# Designing a minibinder for a nuclear transport factor 2 family protein

The target is a nuclear transport factor 2 family protein from unclassified Rheinheimera.

Target sequence: MRYWMLPALLCSAAVFAKSPSQLNSTPEQTMATLWRALSHEPGIAADVKSLQAIFHPDAVVFGATYKEGQPKLSQSKATEFLQGMTAARPKGFYECEVSRQLVQHDRFAAVYSVVESRTDKNAKAADFVGVNSIQLYKADAGWQILALYYHVSLADVPVALGQGKSGLCL

Starting binder: MSEARQVKESILAEAKRRYEATTDPRVREAALDLNKRINDVYEAGIPFGGSGSPDPDDAPNYVVIARNLLARFEAAVAEILR

Predicted structure:
């Protein structure tokens, strides 16, 4: 006995039809994927598979760091950066993008992103806040991150949230 | 001992000292929160290293974050005791 109805119920899904990729079909979706995939519950690793899908293979990551009290700019390949996230961690980590400024021109996008980071997803105050510069390129398979530059803010250098509000994630 | 471990231990000692030096429940709660935040941030690891290192002791941004948390605690206590 053949039932077209079961396949057709799935296929009558203009409502249930698979959307274009939810990882990186727009610059905005690519940013949402980035922060979601970096976030994880206690005892679980970050979603490295999704991160690998949205980073260009030759992407670079810059971080503002300090070594022995001196400012230092670090650089790594995105593949090295993501490899460091494959291990499960005992505490959770939750990225909350509170503000985004995005400009787009054709296959080009540039983003200034402000992110509040928490180890307890229910905490009112973030443990820290960072500002991020992200460069994006639209490839055939979707938008890809070419560069991520992150900077953890000092307490005495306040970060403007623009129209964003602490704890309200985009 | 790494700088991260030294800063962590110094701040935990200060949180304990402030907790033991008072009976004010608001100051005690702030000290317990500082202790929890300092430990949880340290144990979260790699996102605070930012360079792909899996070692919490090789987490250069931890020192910045930990000192920011201490400063937030000090400001909160100063406001309580005003």
């Amino acid at each position: 006995m053949r039932y077209w109805m079961l396949p057709a119920l799935l296929c009558s899904a203009a409502v249930f039809a698979k959307s274009p990729s939810q990882l990186n079909s727009t610059p905005e979706q690519t940013m949402a994927t980035l922060w979601r995939a970096l976030s994880h519950e206690p005892g679980i690793a970050a979603d490295v598979k999704s991160l690998q899908a949205i980073f260009h293979p030759d992407a670079v990551v810059f971080g503002a760091t300090y070594k022995e009290g001196q400012p230092k700019l670090s650089q790594s390949k995105a593949t090295e950066f993501l490899q460091g996230m494959t291990a499960a961690r005992p505490k959770g980590f939750y990225e909350c993008e509170v503000s985004r400024q995005l400009v787009q021109h054709d296959r080009f996008a540039a983003v200034y992103s402000v992110v509040e980071s928490r180890t307890d997803k229910n905490a009112k105050a973030a443990d820290f806040v960072g500002v991020n510069s992200i460069q994006l390129y639209k490839a055939d398979a979707g938008w890809q991150i070419l560069a991520l530059y992150y900077h953890v803010s000092l307490a005495d250098v306040p970060v403007a949230l623009g129209q964003g509000k602490s704890g309200l994630c985009l | 001992m790494s700088e991260a471990r030294q800063v962590k231990e110094s701040i935990l000692a200060e949180a304990k000292r402030r907790y033991e030096a008072t009976t004010d429940p608001r100051v005690r709660e702030a000290a317990l929160d500082l202790n929890k935040r300092i430990n949880d941030v340290y144990e979260a690891g790699i996102p605070f290293g930012g360079s792909g290192s899996p070692d919490p002791d090789d987490a250069p941004n931890y020192v910045v974050i930990a000192r920011n948390l201490l400063a937030r605690f000090e400001a909160a206590v100063a406001e309580i005791l005003r």

All structures and effects on binding described here come from computer modelling and were not measured.

## The binder's loop and its flanking helices

What does P47A, in the loop between binder helices 2 and 3, do to predicted binding?

It makes no appreciable difference. Proline rests against target F93, while alanine only grazes H40, M85 and R89. Binder G49 gains a hydrogen bond to the backbone of target Y150, which may offset the lost packing. The starting design remains the parent.

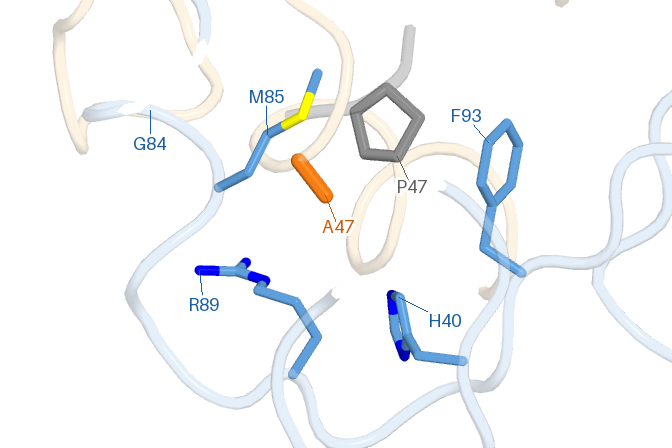
P47A near target M85, R89 and F93, with the old side chain in gray, the new one in orange and target residues in blue. Throughout, dashed lines are the polar contacts of just the one model drawn; only those that persist from model to model count as bonds in the text.

How does F48I, one step along the loop, compare?

It ranks level with the parent. Phenylalanine lies against target F93 and F128; isoleucine instead meets F81 and Y150, with a backbone hydrogen bond to the latter. Binder P54 loses its hydrogen bond to target R89. The loop seems able to trade one aromatic patch for another, and the mutation is not kept.

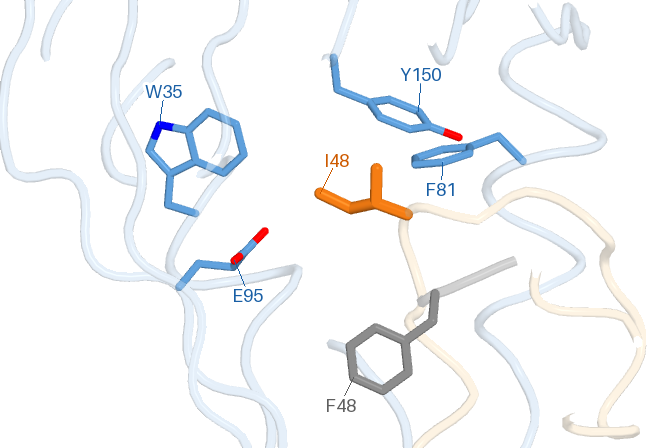
F48I with target W35, F81, E95 and Y150, the old binder overlaid on the new pose.

What happens with N61Y in binder helix 3?

The calculation shows no preference. Asparagine hydrogen-bonds to the backbone of target A64 and touches V152. Tyrosine keeps both interactions, spreads over G63, T65 and Y150, and bonds to the Y150 backbone, while binder I65 loses contact with V152. The broader footprint brings no net gain, so N61 stays.

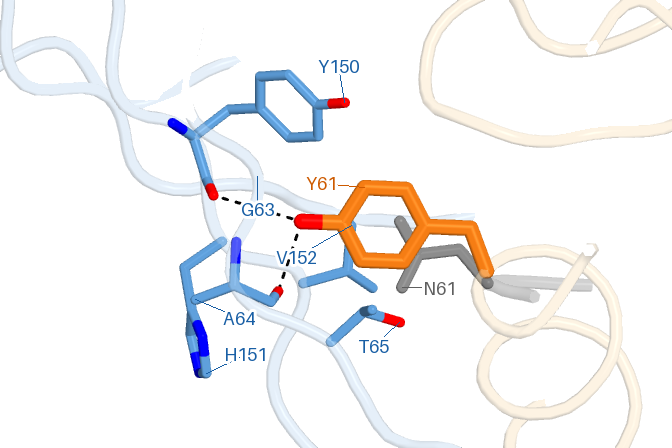
N61Y beside target A64, T65, Y150 and V152.

How does the loop mutation S51G fare?

Predicted binding is essentially unchanged. Serine only brushes target S76 and F81, and glycine makes no lasting contact, although binder F48 now reaches target E95. So peripheral a side chain probably has little to lose. The parent is retained.

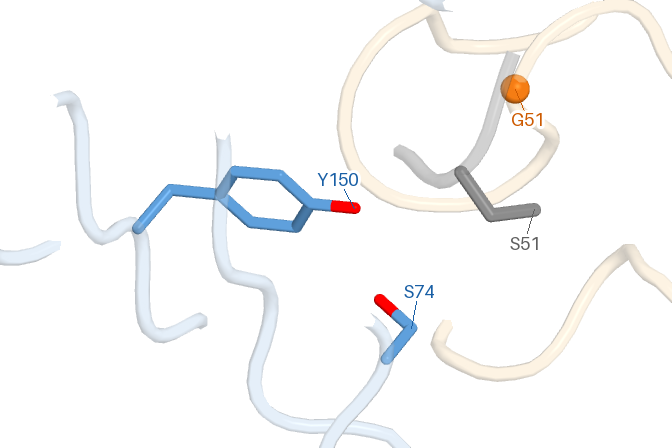
S51G with target S74 and Y150.

Does E43Q in binder helix 2 change the ranking?

The ranking holds steady. Glutamate and glutamine both lie against target K91, suggesting that this contact depends more on side-chain shape than on negative charge. The mutation is set aside.

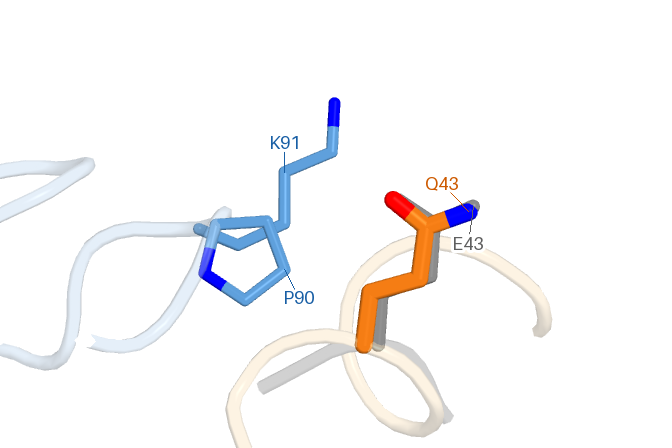
E43Q next to target P90 and K91.

Back in the loop, what is the effect of P47L?

It is neither favored nor disfavored. Leucine gives up proline's packing on target F93 and finds no steady partner. Together with the alanine trial, this suggests that the proline contact is dispensable. The parent stays the same.

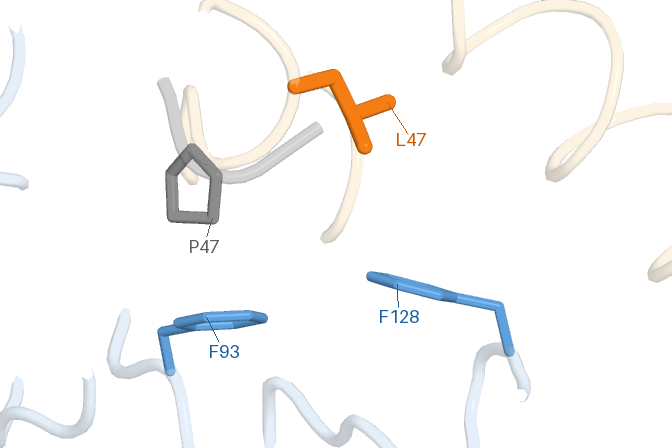
P47L with target F93 and F128.

## Helix 3 and the target's strands

Where does N61Q rank?

It ranks alongside the parent. The longer amide lies on target T65 and Y150, giving up asparagine's hydrogen bond to A64 and its contact with V152. Binder I65 also leaves V152. The A64 bond appears replaceable, and the mutation is not adopted.

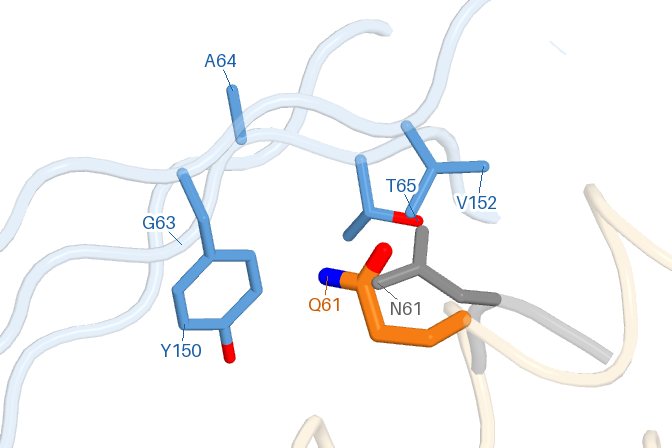
N61Q among target A64, T65, Y150 and V152.

And N61I at the same position?

Again, the calculation is indifferent. Isoleucine cannot form the side-chain hydrogen bond to target A64, but still touches V152, where binder V64 takes over from I65. This parent thus accommodates aromatic, amide and branched side chains at position 61, and asparagine is kept.

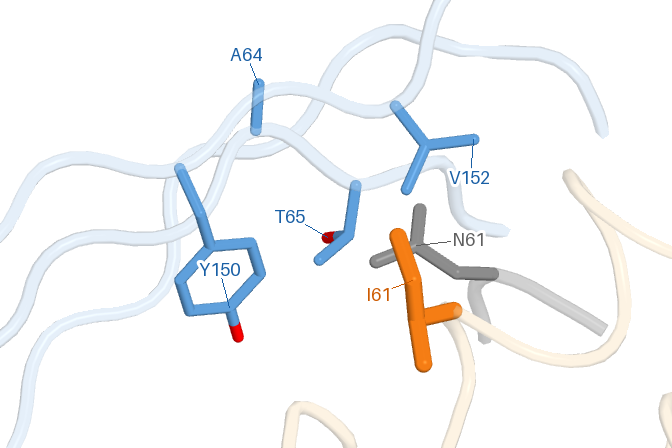
N61I beside target A64, T65, Y150 and V152.

What does I65T, one helical turn along, do?

It is predicted to diminish binding. Isoleucine spans target F128 and V152, whereas threonine reaches only F128. Other variants lose the contact between I65 and V152 without penalty, so the likelier cost is putting a smaller, polar side chain against a hydrophobic patch. I65 stays.

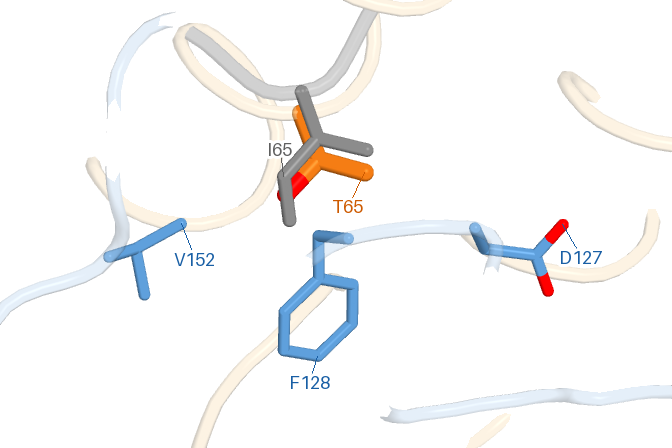
I65T with target D127, F128 and V152.

## Helix 2 and the loop that follows

How does the calculation treat D40Y in binder helix 2?

It ranks about the same as the parent. Aspartate packs against target K91 and forms a salt bridge with it. Tyrosine loses the charge pair but lies against both K91 and T119, and binder K36 gains a salt bridge to target D120. These changes may balance out, and the mutation is not kept.

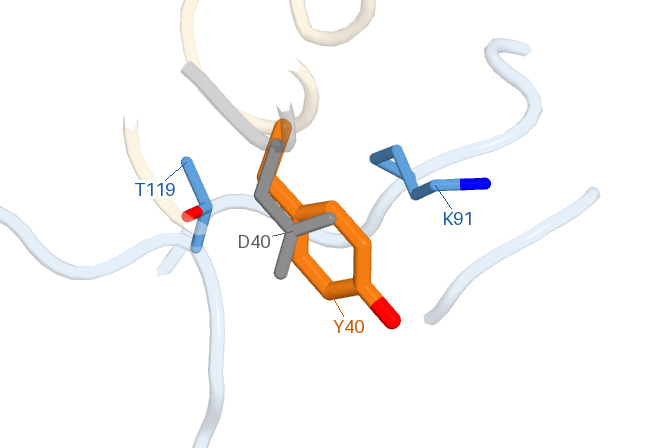
D40Y near target K91 and T119.

What comes of F48V in the loop?

Little changes in predicted binding. The small valine leaves phenylalanine's partners, target F93 and F128, and settles against L38 and Y150. As with isoleucine, another hydrophobic resting place seems to serve equally well. The starting design is still the parent.

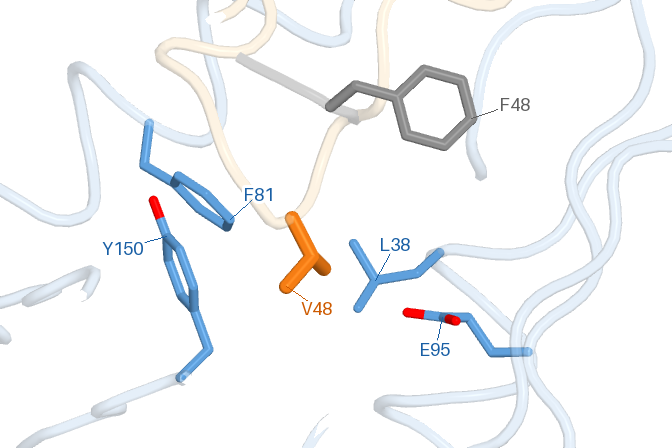
F48V with target L38, F81, E95 and Y150, the old binder overlaid on the new pose.

How does G45I, at the end of binder helix 2, fare?

It is favored by the calculation. Glycine barely reaches target R89, whereas isoleucine packs against F128, and the binder shifts its pose. Binder I46 gains a backbone hydrogen bond to R89 and F48 packs on that arginine, while P47 leaves target F93 and P54 loses its bond to R89. The gain may come from the added hydrophobic contact, the repositioning or both. The G45I design becomes the parent.

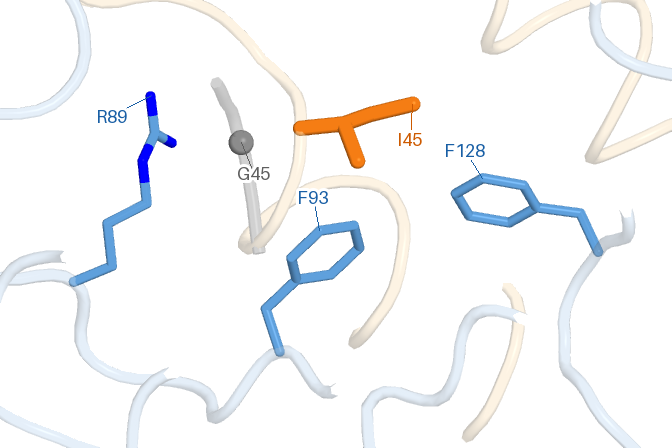
G45I with target R89, F93 and F128.

## Polar positions in helices 2 and 3

What does R37K in helix 2 do to this parent?

It ranks lower. Arginine forms a salt bridge with target D127 and a hydrogen bond to T119; lysine keeps only the salt bridge. Binder L69 also loses contact with D127, although A44 gains one with target F93. Positive charge alone appears insufficient, probably because arginine's guanidinium group can bond to several partners at once. R37 is retained.

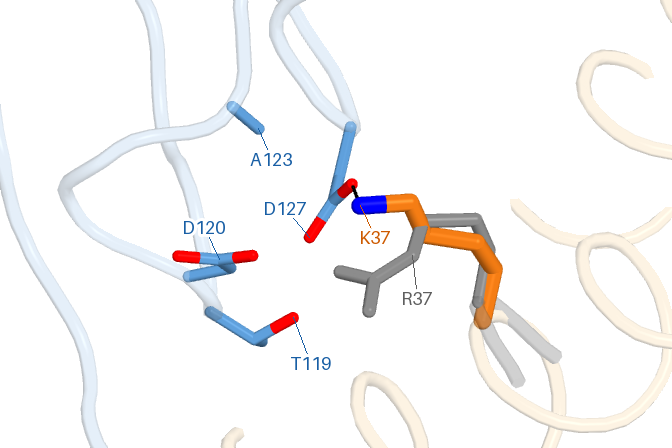
R37K near target T119, D120 and D127.

What is the predicted effect of R72Q in helix 3?

Binding is expected to diminish. Arginine donates a hydrogen bond to the backbone of target A126, while the shorter, neutral glutamine only skims A125, A126 and D127. Binder R37 picks up a bond to A126, but I45 and F48 lose their packing on target F128 and R89, respectively. Arginine's reach and charge plausibly suit this site beside an aspartate, and R72 stays.

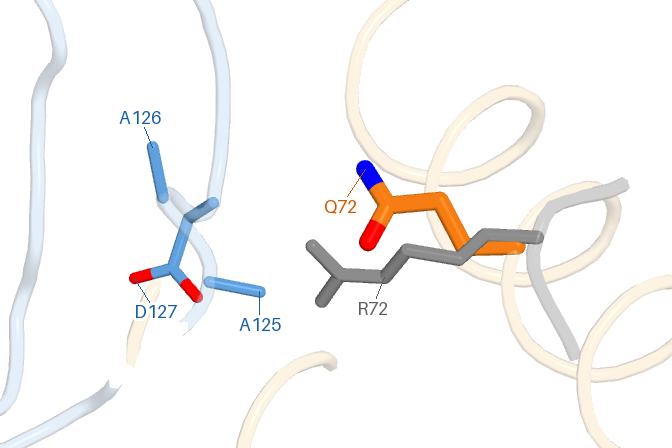
R72Q beside target A125, A126 and D127.

How does N61I fare now that the parent carries G45I?

This time it is disfavored. In the shifted pose, asparagine makes only glancing contacts, and isoleucine packs on target T65, Y150 and V152. However, binder E43 and I46 both lose backbone hydrogen bonds to target R89. Extra bulk here may unseat a distant part of the interface, which would explain why a previously neutral mutation now carries a cost. It is not carried forward.

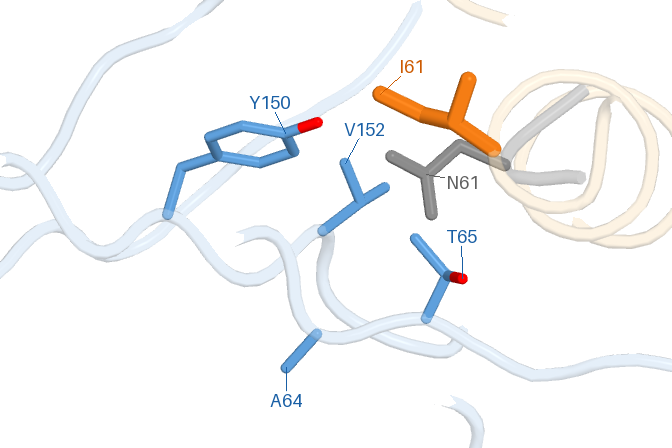
N61I in the G45I parent, with target A64, T65, Y150 and V152.

Where does D40E in helix 2 rank?

It ranks far lower. In this parent, aspartate lies against target K91 and T119 and forms a salt bridge with K91. Glutamate still touches K91 and hydrogen-bonds to T119, but the salt bridge is gone, as is the packing of binder I45 on target F128. The longer side chain may leave its charge poorly paired, though the contacts do not fully account for so large a drop. The parent is unchanged.

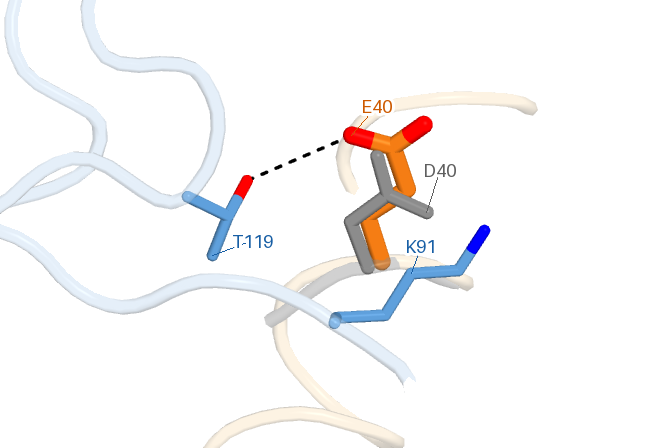
D40E with target K91 and T119.

And D40N at the same position?

It is predicted to boost binding. Asparagine keeps aspartate's packing on target K91 and T119 without the salt bridge. Binder K36 pairs with target D120, and V64 replaces I65 against target V152, while I45 and F48 lose their contacts with F128 and R89.

Glutamate also loses the K91 salt bridge and the I45 contact, so those losses alone cannot explain its penalty. Both neutral replacements, tyrosine and asparagine, bring the pairing of K36 with D120, suggesting that removing the negative charge frees this lysine to engage the target. Only asparagine gives a net gain, although tyrosine was tried in the earlier parent. D40N is carried forward.

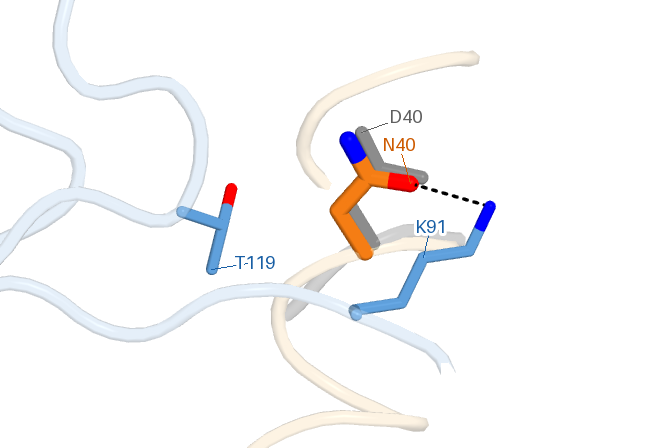
D40N with target K91 and T119.

What does R37E do in the parent carrying G45I and D40N?

It is strongly disfavored by the calculation. Here arginine hydrogen-bonds to the backbone of target A125 and A126 and forms a salt bridge with D127. Glutamate loses these bonds and places a negative charge beside D127, where repulsion is likely. Binder I46, V64 and L69 also lose contacts, and new packing by P47, F48 and N61 does not compensate. R37 stays.

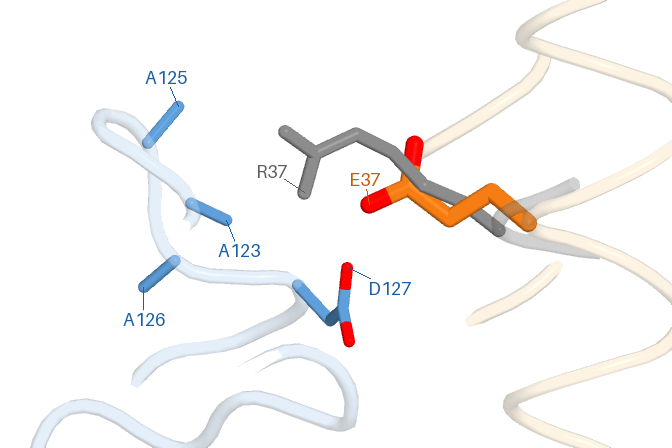
R37E near target A123, A125, A126 and D127.

## What this target wants from a binder

The best design combines G45I and D40N. It ranks far higher than the starting binder, and its interface is predicted with confidence.

Final binder: MSEARQVKESILAEAKRRYEATTDPRVREAALDLNKRINNVYEAIIPFGGSGSPDPDDAPNYVVIARNLLARFEAAVAEILR

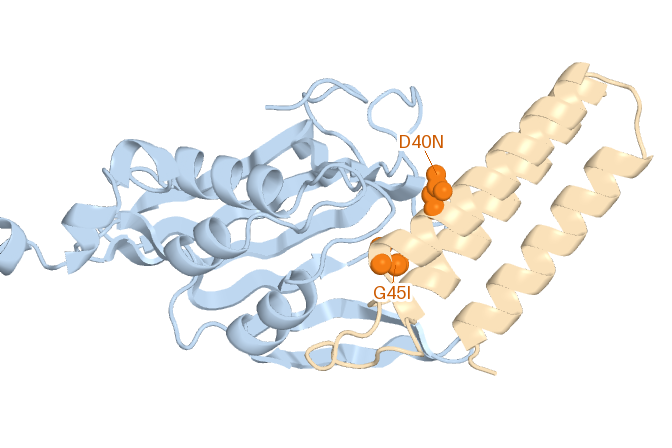
The final complex, with the target in pale blue, the binder in pale orange and the side chains that differ from the start as orange spheres.

The predictions favor arginine at binder positions 37 and 72, where it can bond to the target backbone around A125 and A126, with R37 also pairing with D127. At position 40 they favor a compact, neutral amide against target K91 and T119, accompanied by a salt bridge from binder K36 to target D120.

Position 65 appears to need a hydrophobic side chain against target F128. Isoleucine is also preferred to glycine at position 45, although its own F128 contact does not persist in the final model, so it may act through the pose. Binder V64 packs on target Y66, V152 and L154, and N68 bonds to the backbone of S153 and A155, but neither was mutated. Positions 43, 47, 48 and 51 tolerate the substitutions tried in the starting design, with no gain.

Above all, the predictions argue against glutamate at binder positions 37 and 40. They also disfavor lysine at 37, glutamine at 72, threonine at 65 and, once G45I is present, isoleucine at 61.